# Fitting a helical minibinder to ribosomal protein uL10

An oily protein surface with polar residues scattered around it poses two problems at once: a binder must cover the hydrocarbon closely without stranding charges and amides away from water. Such a site lies on large ribosomal subunit protein uL10 from Candidatus Peregrinibacteria, approached here by a 76-residue minibinder. All structures and binding outcomes are predictions from computed models, not measurements.

Target sequence: MALTRSQKADQLKKINENLKKAASVMFAQYRGSTVQSISDLRKKLKNAEAELHIPKKTLLKRALEEQKLPFPQDKAFEGPIATIFSYGDPLTGAQITLKFGKEHPEIFLTGGIFEKQTLSSQQAVSFAMIPGRNALLTIFAGMVRSPLLQFAGSLRNPLQSFVRGTAELAKQKKVTM

Starting binder: DDDDEEEMEEMQAEFQRLMILLFIYRVAREEARANGDGVGPESTSAAIRALMKRIIPLVERYARLLRLIALRKAAQ

The two are predicted to dock like this:
């Protein structure tokens, strides 16, 4: 039995509400995963203020249009795709999924959306590797104590070195499996 | 002071958001260079500069708040 127009509208409304609440949205392929693996990932995400959903791709694309969010590349939607909403820390869903994928290589990030911008598969993996909130706050505290801020507030060198170093580490790990 | 703690947390969250955006634009610029896309690198460089202009005042504001808190503690 096909869903009624009202039932599709309710599902679309729910996706829209999740998109509005989320700090980030990640996409992961799960082809060949077991029901147990998906259930375990869903539980880990739920415990960290994140949610895993598998909405119909057409409804998800429509919801993104209605929220005026960019579409990920078609490659991000190939095969069975899980959508991961992170509601608190924007990095949490990506980090948990990337860590989970080390033990379950059939589950991997294919893209994402953050601050109205799409992330490629490589960018989503790099996003997941950004230091956590505490590490970033340590950087923040160091910048607050920097003598350079007292003389013009130039941050280009320290921030550029940090960002470049993170990208270099991602390349060295050969994050493809 | 609850007001000071709340203000510090707001600035820390904003710093996290700006740092994540900076990382995204840096990675996008490196991808554009690797692909030879001349238009992308200039646009992302401007976005990076705009982000740095937002980060510097935020760090200075946070430093001022920390100094005020320290002065209030010393006066007690």
């Amino acid at each position: 039995m096909a869903l009624t127009r009202s039932q599709k509208a309710d599902q679309l409304k729910k996706i829209n509400e999740n998109l509005k609440k989320a700090a980030s949205v990640m996409f992961a392929q799960y082809r060949g995963s077991t029901v147990q693996s998906i259930s375990d990932l869903r539980k880990k995400l739920k415990n960290a203020e994140a949610e895993l959903h598998i909405p119909k791709k057409t409804l998800l694309k429509r919801a993104l249009e209605e929220q005026k969010l960019p579409f990920p590349q078609d490659k991000a939607f190939e095969g069975p795709i899980a959508t991961i909403f992170s509601y608190g820390d924007p990095l949490t869903g990506a980090q948990i999924t990337l860590k989970f994928g080390k033990e379950h290589p059939e589950i991997f990030l294919t893209g994402g959306i953050f601050e109205k911008q799409t992330l490629s598969s490589q960018q989503a993996v790099s996003f997941a590797m950004i230091p956590g909130r505490n590490a970033l706050l340590t950087i923040f505290a160091g910048m607050v104590r920097s003598p350079l801020l007292q003389f013009a507030g130039s941050l280009r060198n320290p921030l550029q070195s940090f960002v470049r170093g993170t990208a270099e580490l991602a390349k060295q790990k050969k994050v493809t499996m | 002071d609850d007001d000071d703690e709340e203000e510090m947390e707001e600035m820390q969250a904003e710093f996290q958001r700006l740092m994540i955006l900076l990382f995204i634009y840096r990675v996008a610029r490196e991808e554009a260079r690797a692909n030879g896309d001349g238009v992308g690198p200039e646009s992302t460089s401007a976005a990076i500069r705009a982000l740095m202009k937002r980060i510097i005042p935020l760090v200075e504001r946070y430093a001022r708040l920390l100094r005020l808190i320290a002065l209030r503690k010393a006066a007690q």

Each step mutates the template, the best design so far, and is judged against it. Mutations are always in the binder, and residues numbered above 76 belong to the target.

## The first helix and its neighbors

Step 1 changes Phe23 to Val, Arg26 to Lys and Met52 to Ile, and the result is predicted to bind much more tightly. Val23 still meets target Ser126 and Ile130, while Lys26 and Ile52 have no steady partners. The backbone of binder Ile24 gains a hydrogen bond to target Gln123, and Val27 reaches Gln122 and Gln123. Removing the bulky ring may let the helix settle closer, though no mutation is tested alone. This becomes the template.

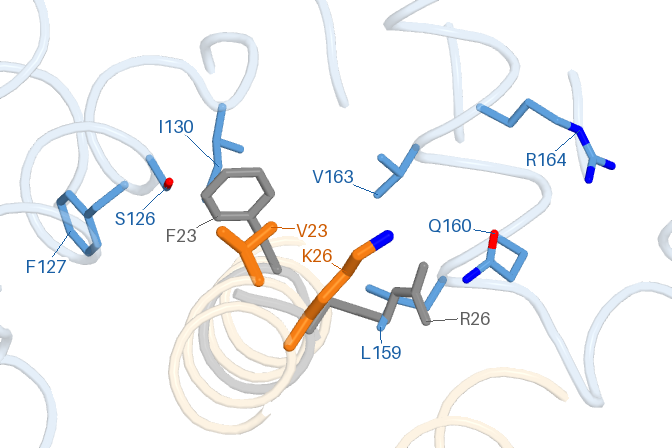
Phe23 to Val and Arg26 to Lys near target Ser126, Ile130 and Val163, with old side chains gray, new ones orange and target residues blue. Dashes in these pictures mark polar contacts in a single prediction; the text counts only contacts that most of the models share.

Step 2, with Met11 to Tyr, Ala13 to Asn, Ile24 to Leu and Lys53 to Asp, is predicted to bind more tightly again. Tyr11 rests on target Phe140, which methionine only grazed, and Asn13 hydrogen-bonds to Arg133. Leu24 adds Gln123 and Phe127 to its existing contacts with Phe114 and Leu119, plausibly filling that patch better. Asp53 finds no steady partner. All four carry forward.

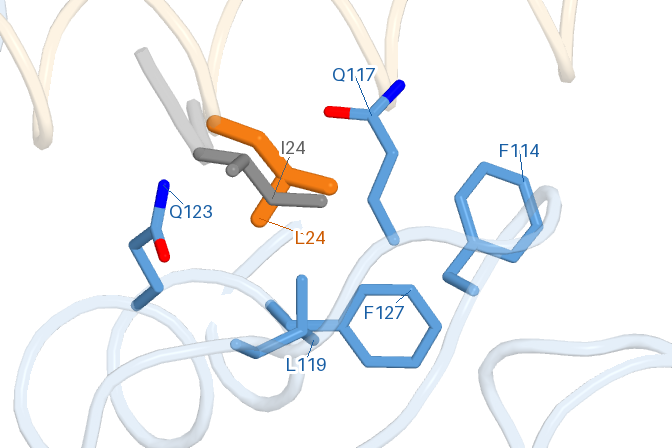
Ile24 to Leu among target Phe114, Leu119, Gln123 and Phe127.

Step 3 takes Asn13 to Gln, Ala28 to Tyr and Ile52 to Leu, and predicted binding is much weaker. The longer amide loses its hydrogen bond to target Arg133, and Leu52 leaves Arg156, which Ile52 touches in this template. Tyr28 leans on Gln123 while binder Leu24 loses its hold there, suggesting that the ring crowds the helix.

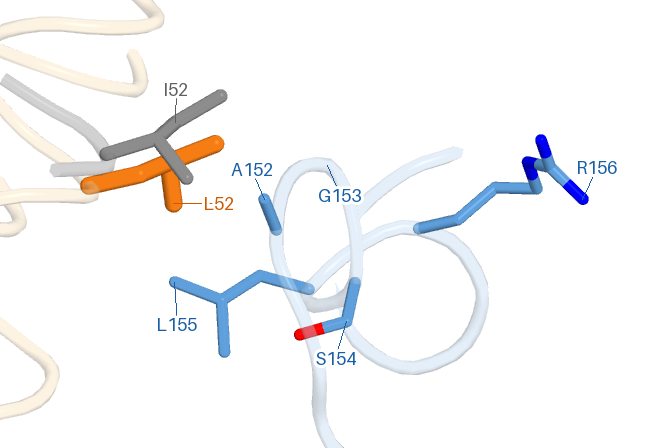
Ile52 to Leu beside target Leu155 and Arg156.

In step 4, Gln12 to Tyr and Val23 to Met give a design predicted to bind more weakly. Tyr12 trades target Phe140 for Arg133 and Leu136, and binder Asn13 and Gln16 lose their hydrogen bonds to Arg133, despite a new salt bridge from Glu9. Met23 keeps Ile130 but loses Phe162 and Val163. Larger side chains seem to fit less well here.

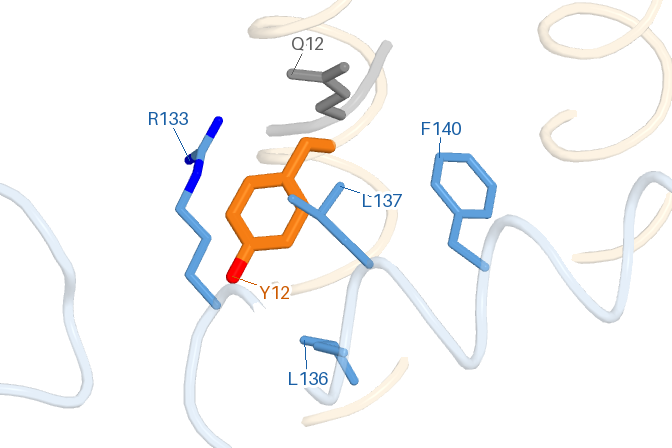
Gln12 to Tyr near target Arg133, Leu136, Leu137 and Phe140.

## The two ends of the interface

Step 5 changes Tyr25 to Ala and Tyr62 to Asn, and the binder is predicted to hold more weakly. Alanine cannot make the tyrosine's hydrogen bond to target Gln117. Asn62 keeps Phe140 but loses Val144, as does binder Val59. New contacts with Phe151 and Ala152 apparently fail to compensate.

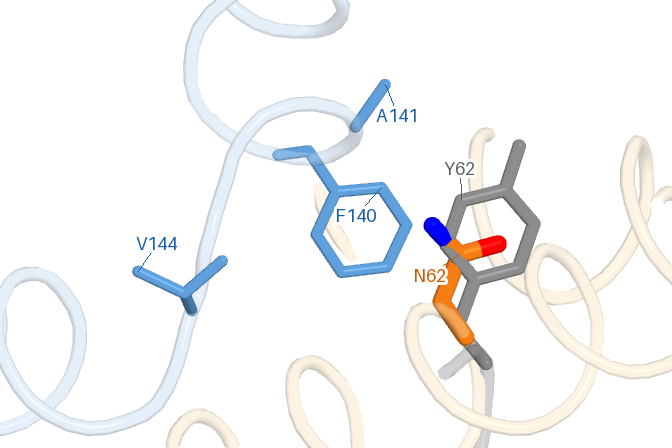
Tyr62 to Asn beside target Phe140 and Val144.

Step 6 combines Asn13 to Asp, Leu21 to Ile, Ile52 to Val and Glu60 to Asp, and is predicted to bind much more weakly. Asp13 forms a salt bridge with target Arg133, Ile21 loses Phe114, and Val52 moves from Arg156 to Leu155. Position 60 remains without a partner. These modest shifts do not explain so large a drop.

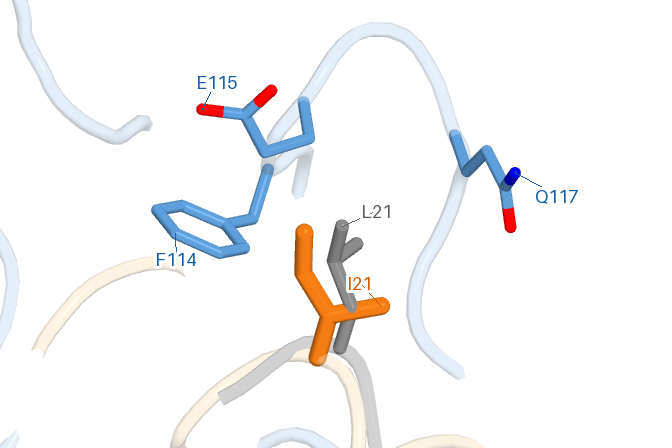
Leu21 to Ile near target Phe114 and Glu115.

With Tyr25 to Met and Glu31 to Phe, step 7 is also predicted to bind much more weakly. Met25 loses target Gln117, and Phe31 touches Ala170 in place of glutamate's hydrogen bond to Ser120 and contact with Gln122. This polar rim probably suits side chains that can hydrogen-bond.

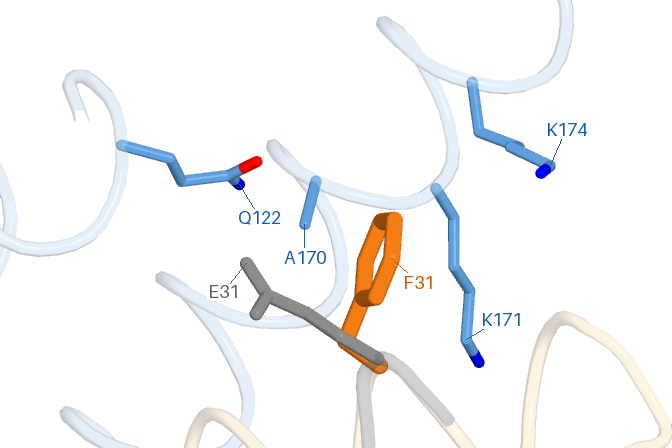
Glu31 to Phe near target Gln122 and Ala170, with the old binder laid onto the new pose.

Step 8, Gln16 to Met and Glu30 to Asp, leaves predicted binding about the same. Met16 gives up hydrogen bonds to target Asp89 and Arg133 but still lies against Arg133 and Leu136, while Asp30 gains a salt bridge to Lys171. The changes may cancel, or each may matter little. The template stays.

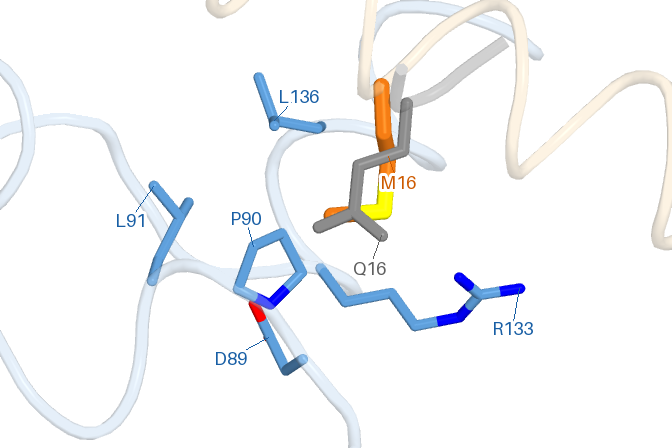
Gln16 to Met near target Asp89, Arg133 and Leu136.

Step 9 changes Val27 to Thr and Tyr62 to Arg, for much weaker predicted binding. Thr27 keeps valine's contacts and adds a hydrogen bond to target Ser126. Arg62, however, abandons Phe140 and Val144 and only brushes Leu137, and the binder shifts position. Putting a charge on that oily patch is the likelier culprit.

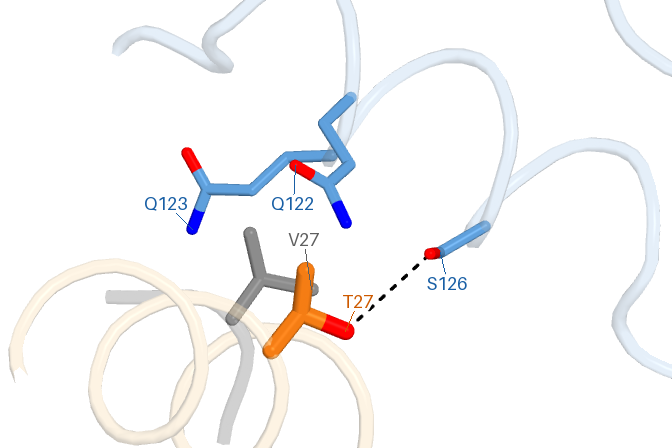
Val27 to Thr beside target Gln122, Gln123 and Ser126, with the old binder laid onto the new pose.

## The hydrophobic face and its borders

In step 10, Met19 to Val and Ile52 to Leu make little difference to predicted binding. Val19 retains target Phe162, and Leu52 touches Leu159 and Gln160 as well as Arg156. Since Leu52 is tolerated here, the other mutations look more responsible for the loss in step 3. Neither change is kept.

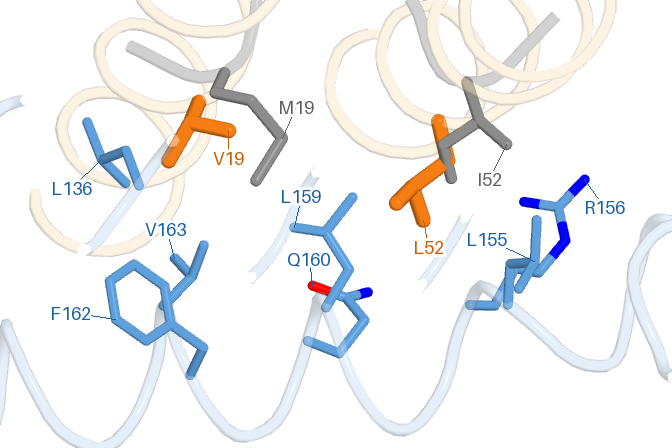
Ile52 to Leu and Met19 to Val near target Arg156, Leu159 and Phe162.

Step 11 brings Tyr62 to Thr and Ala63 to Ser, with predicted binding essentially unchanged. Unlike asparagine or arginine, Thr62 keeps both target Phe140 and Val144, perhaps through its methyl group. Ser63 replaces alanine's contact with Val144 by a hydrogen bond to that residue's backbone. A ring at 62 thus seems dispensable in this pairing, but the template stands.

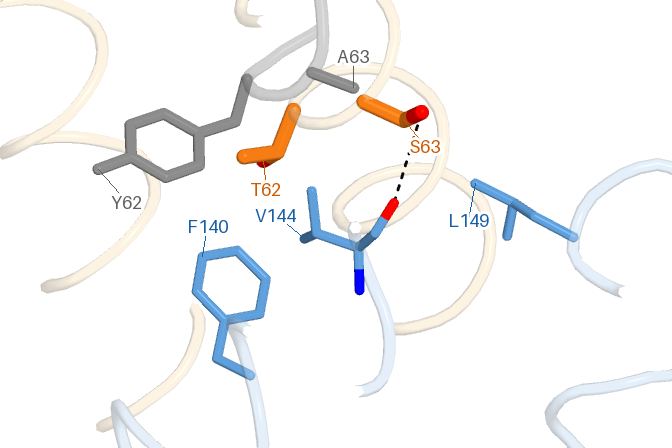
Tyr62 to Thr and Ala63 to Ser near target Phe140 and Val144.

Step 12 introduces Asn13 to Asp, Phe15 to Tyr, Lys26 to Arg and Ala63 to Lys, and is predicted to bind more weakly. Asp13 again pairs with target Arg133, Arg26 grazes Arg156, and Lys63 stays on Val144. Tyr15 retains Leu136, Phe140 and Met143, but burying its hydroxyl there may be costly. Binder Met19 and Ile52 also lose Phe162 and Arg156, respectively.

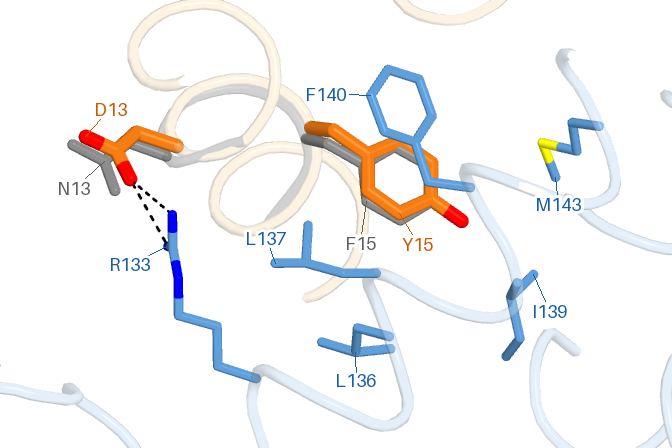
Phe15 to Tyr and Asn13 to Asp near target Arg133, Leu136, Phe140 and Met143.

Step 13 makes Arg17 to Leu, Leu22 to Ile, Glu30 to Asp and Ile56 to Ala, and is predicted to bind much more weakly. The model cannot place this binder reliably, so its new contacts are unknown. Of the replaced residues, only Arg17 had a steady partner, and losing its salt bridge to target Glu115 is one possible cause.

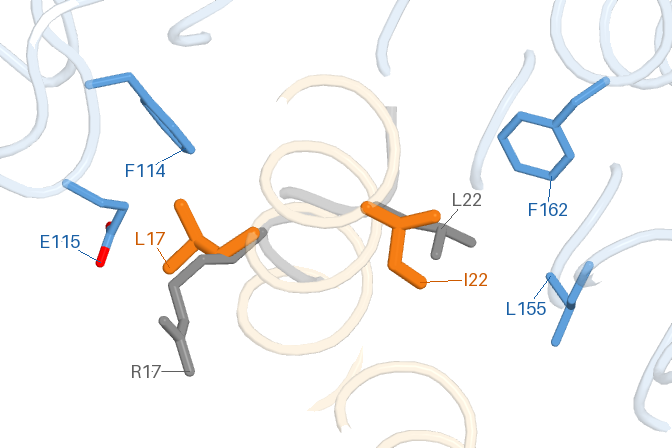
Arg17 to Leu and Leu22 to Ile, laid onto the earlier pose, near target Phe114, Glu115 and Phe162.

For step 14, Phe15 to Met, Ile20 to Arg and Tyr62 to Ile, predicted binding is far weaker. Again no trustworthy arrangement emerges. Phe15 and Tyr62 both covered target Phe140, while Ile20 sat among Leu91, Phe114, Phe127 and Ile130. Arginine would be especially hard to accommodate in that nonpolar cluster, although its effect is not isolated.

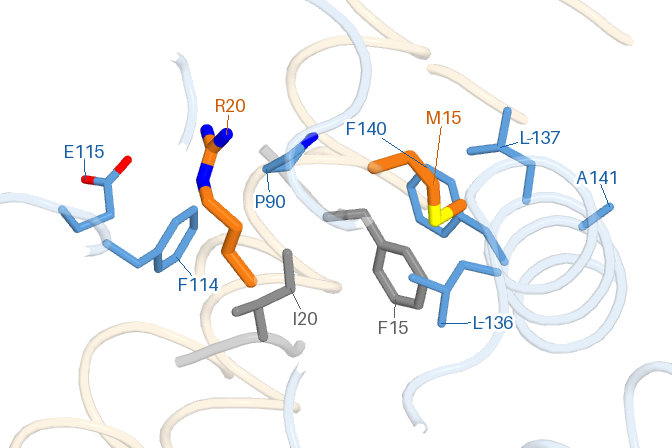
Ile20 to Arg and Phe15 to Met, laid onto the earlier pose, near target Phe114, Leu136 and Phe140.

## The rim and the outer surface

Step 15 changes Asn13 to Trp, Val27 to Ile, Ala28 to Ser and Glu60 to Leu, and is predicted to bind much more weakly. Trp13 spreads over target Gly88, Asp89 and Arg133 without asparagine's hydrogen bond. Ile27 leaves Gln122 and Gln123 for Val163, Ser28 merely grazes Gln123, and Leu60 has no steady contact. Binder Leu24 and Glu31 lose their hydrogen bonds to Gln123 and Ser120, suggesting that this end of the helix is dislodged.

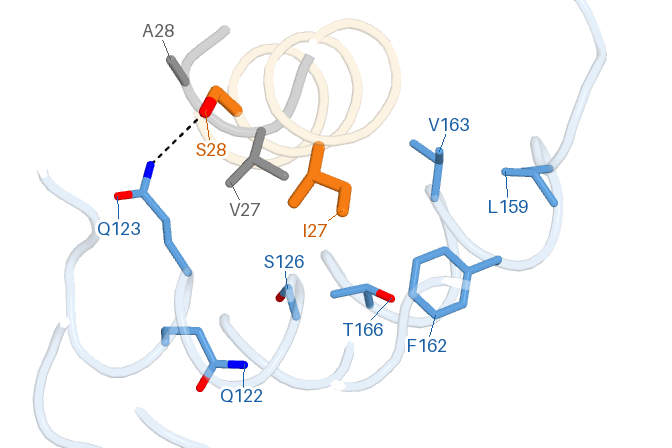
Val27 to Ile and Ala28 to Ser near target Gln122, Gln123 and Val163.

Step 16, Pro41 to Glu and Leu68 to Asp, is predicted to bind more tightly and becomes the template. Neither position steadily touches the target before or after, so direct contacts offer no explanation. An effect on the binder's own helix or overall charge is conceivable.

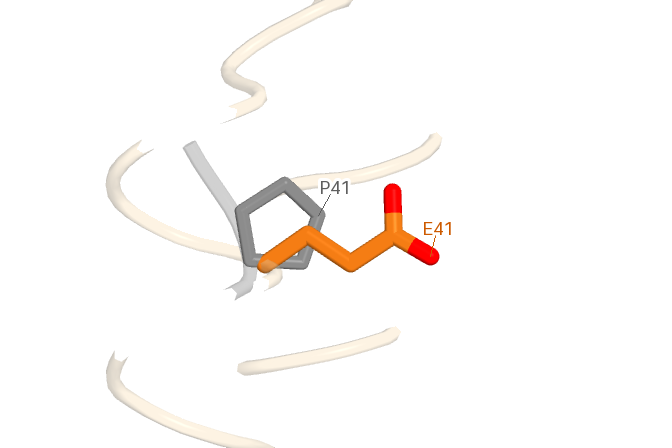
Pro41 to Glu, with the old binder laid onto the new pose and no target residue close enough to draw.

Step 17 combines Gln16 to Val, Leu21 to Asn, Ile56 to Gln and Leu66 to Met, and predicted binding stays about level. Val16 exchanges its hydrogen bonds for contact with target Leu137, while Asn21 loses Phe114 but hydrogen-bonds to Glu115. Gln56 loosens from Leu155, Met66 drops a faint contact with Val144, and binder Tyr25 loses its bond to Gln117. These positions appear to allow some trading of polar and nonpolar contacts. The template is retained.

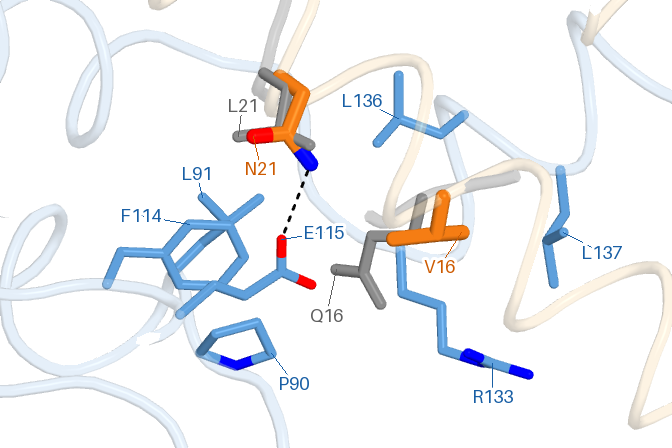
Gln16 to Val and Leu21 to Asn near target Phe114, Glu115, Arg133 and Leu137.

## The assembled interface

The best design carries the mutations of steps 1, 2 and 16. It is predicted to bind much more tightly than the start, with a confidently modeled interface.

Final binder: DDDDEEEMEEYQNEFQRLMILLVLYKVAREEARANGDGVGEESTSAAIRALIDRIIPLVERYARLLRDIALRKAAQ

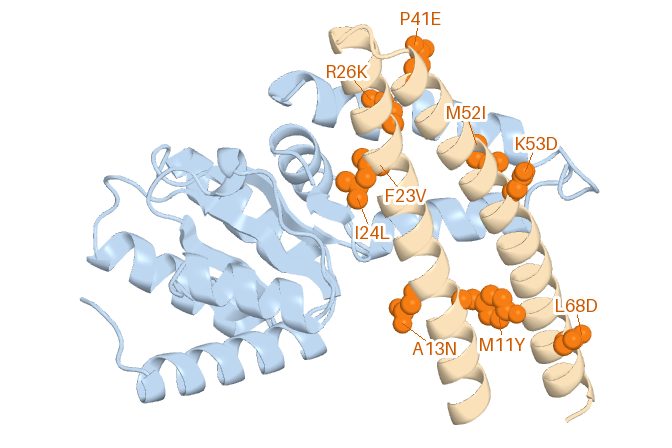
The final complex, with the target pale blue, the binder pale orange and side chains that differ from the start as orange spheres.

The predictions favor nonpolar coverage of two target patches. Binder Ile20 and Leu24 occupy the one around Phe114 and Phe127, while Tyr11, Phe15, Val59 and Tyr62 cover the one around Phe140, Met143 and Val144. Between them, Met19, Val23 and Ile52 meet Ile130, Leu159 and Phe162. Compact side chains are favored at 23, 27 and 28, where the helix approaches target Ser126 and Gln123.

At the rim, the favored pairs are binder Asn13 with target Arg133, Arg17 with Glu115, Tyr25 with Gln117 and Glu31 with Ser120. Binder positions 16, 19 and 52 accept some alternatives, and acidic residues at 41 and 68 are favored together.

Because every step combines mutations, the warnings remain inferences. The predictions argue against charge at 20 or 62, extra bulk at 12, 23 or 28, and stripping the polar groups from 17, 25 or 31. They also show that a new salt bridge or hydrogen bond need not mean tighter predicted binding.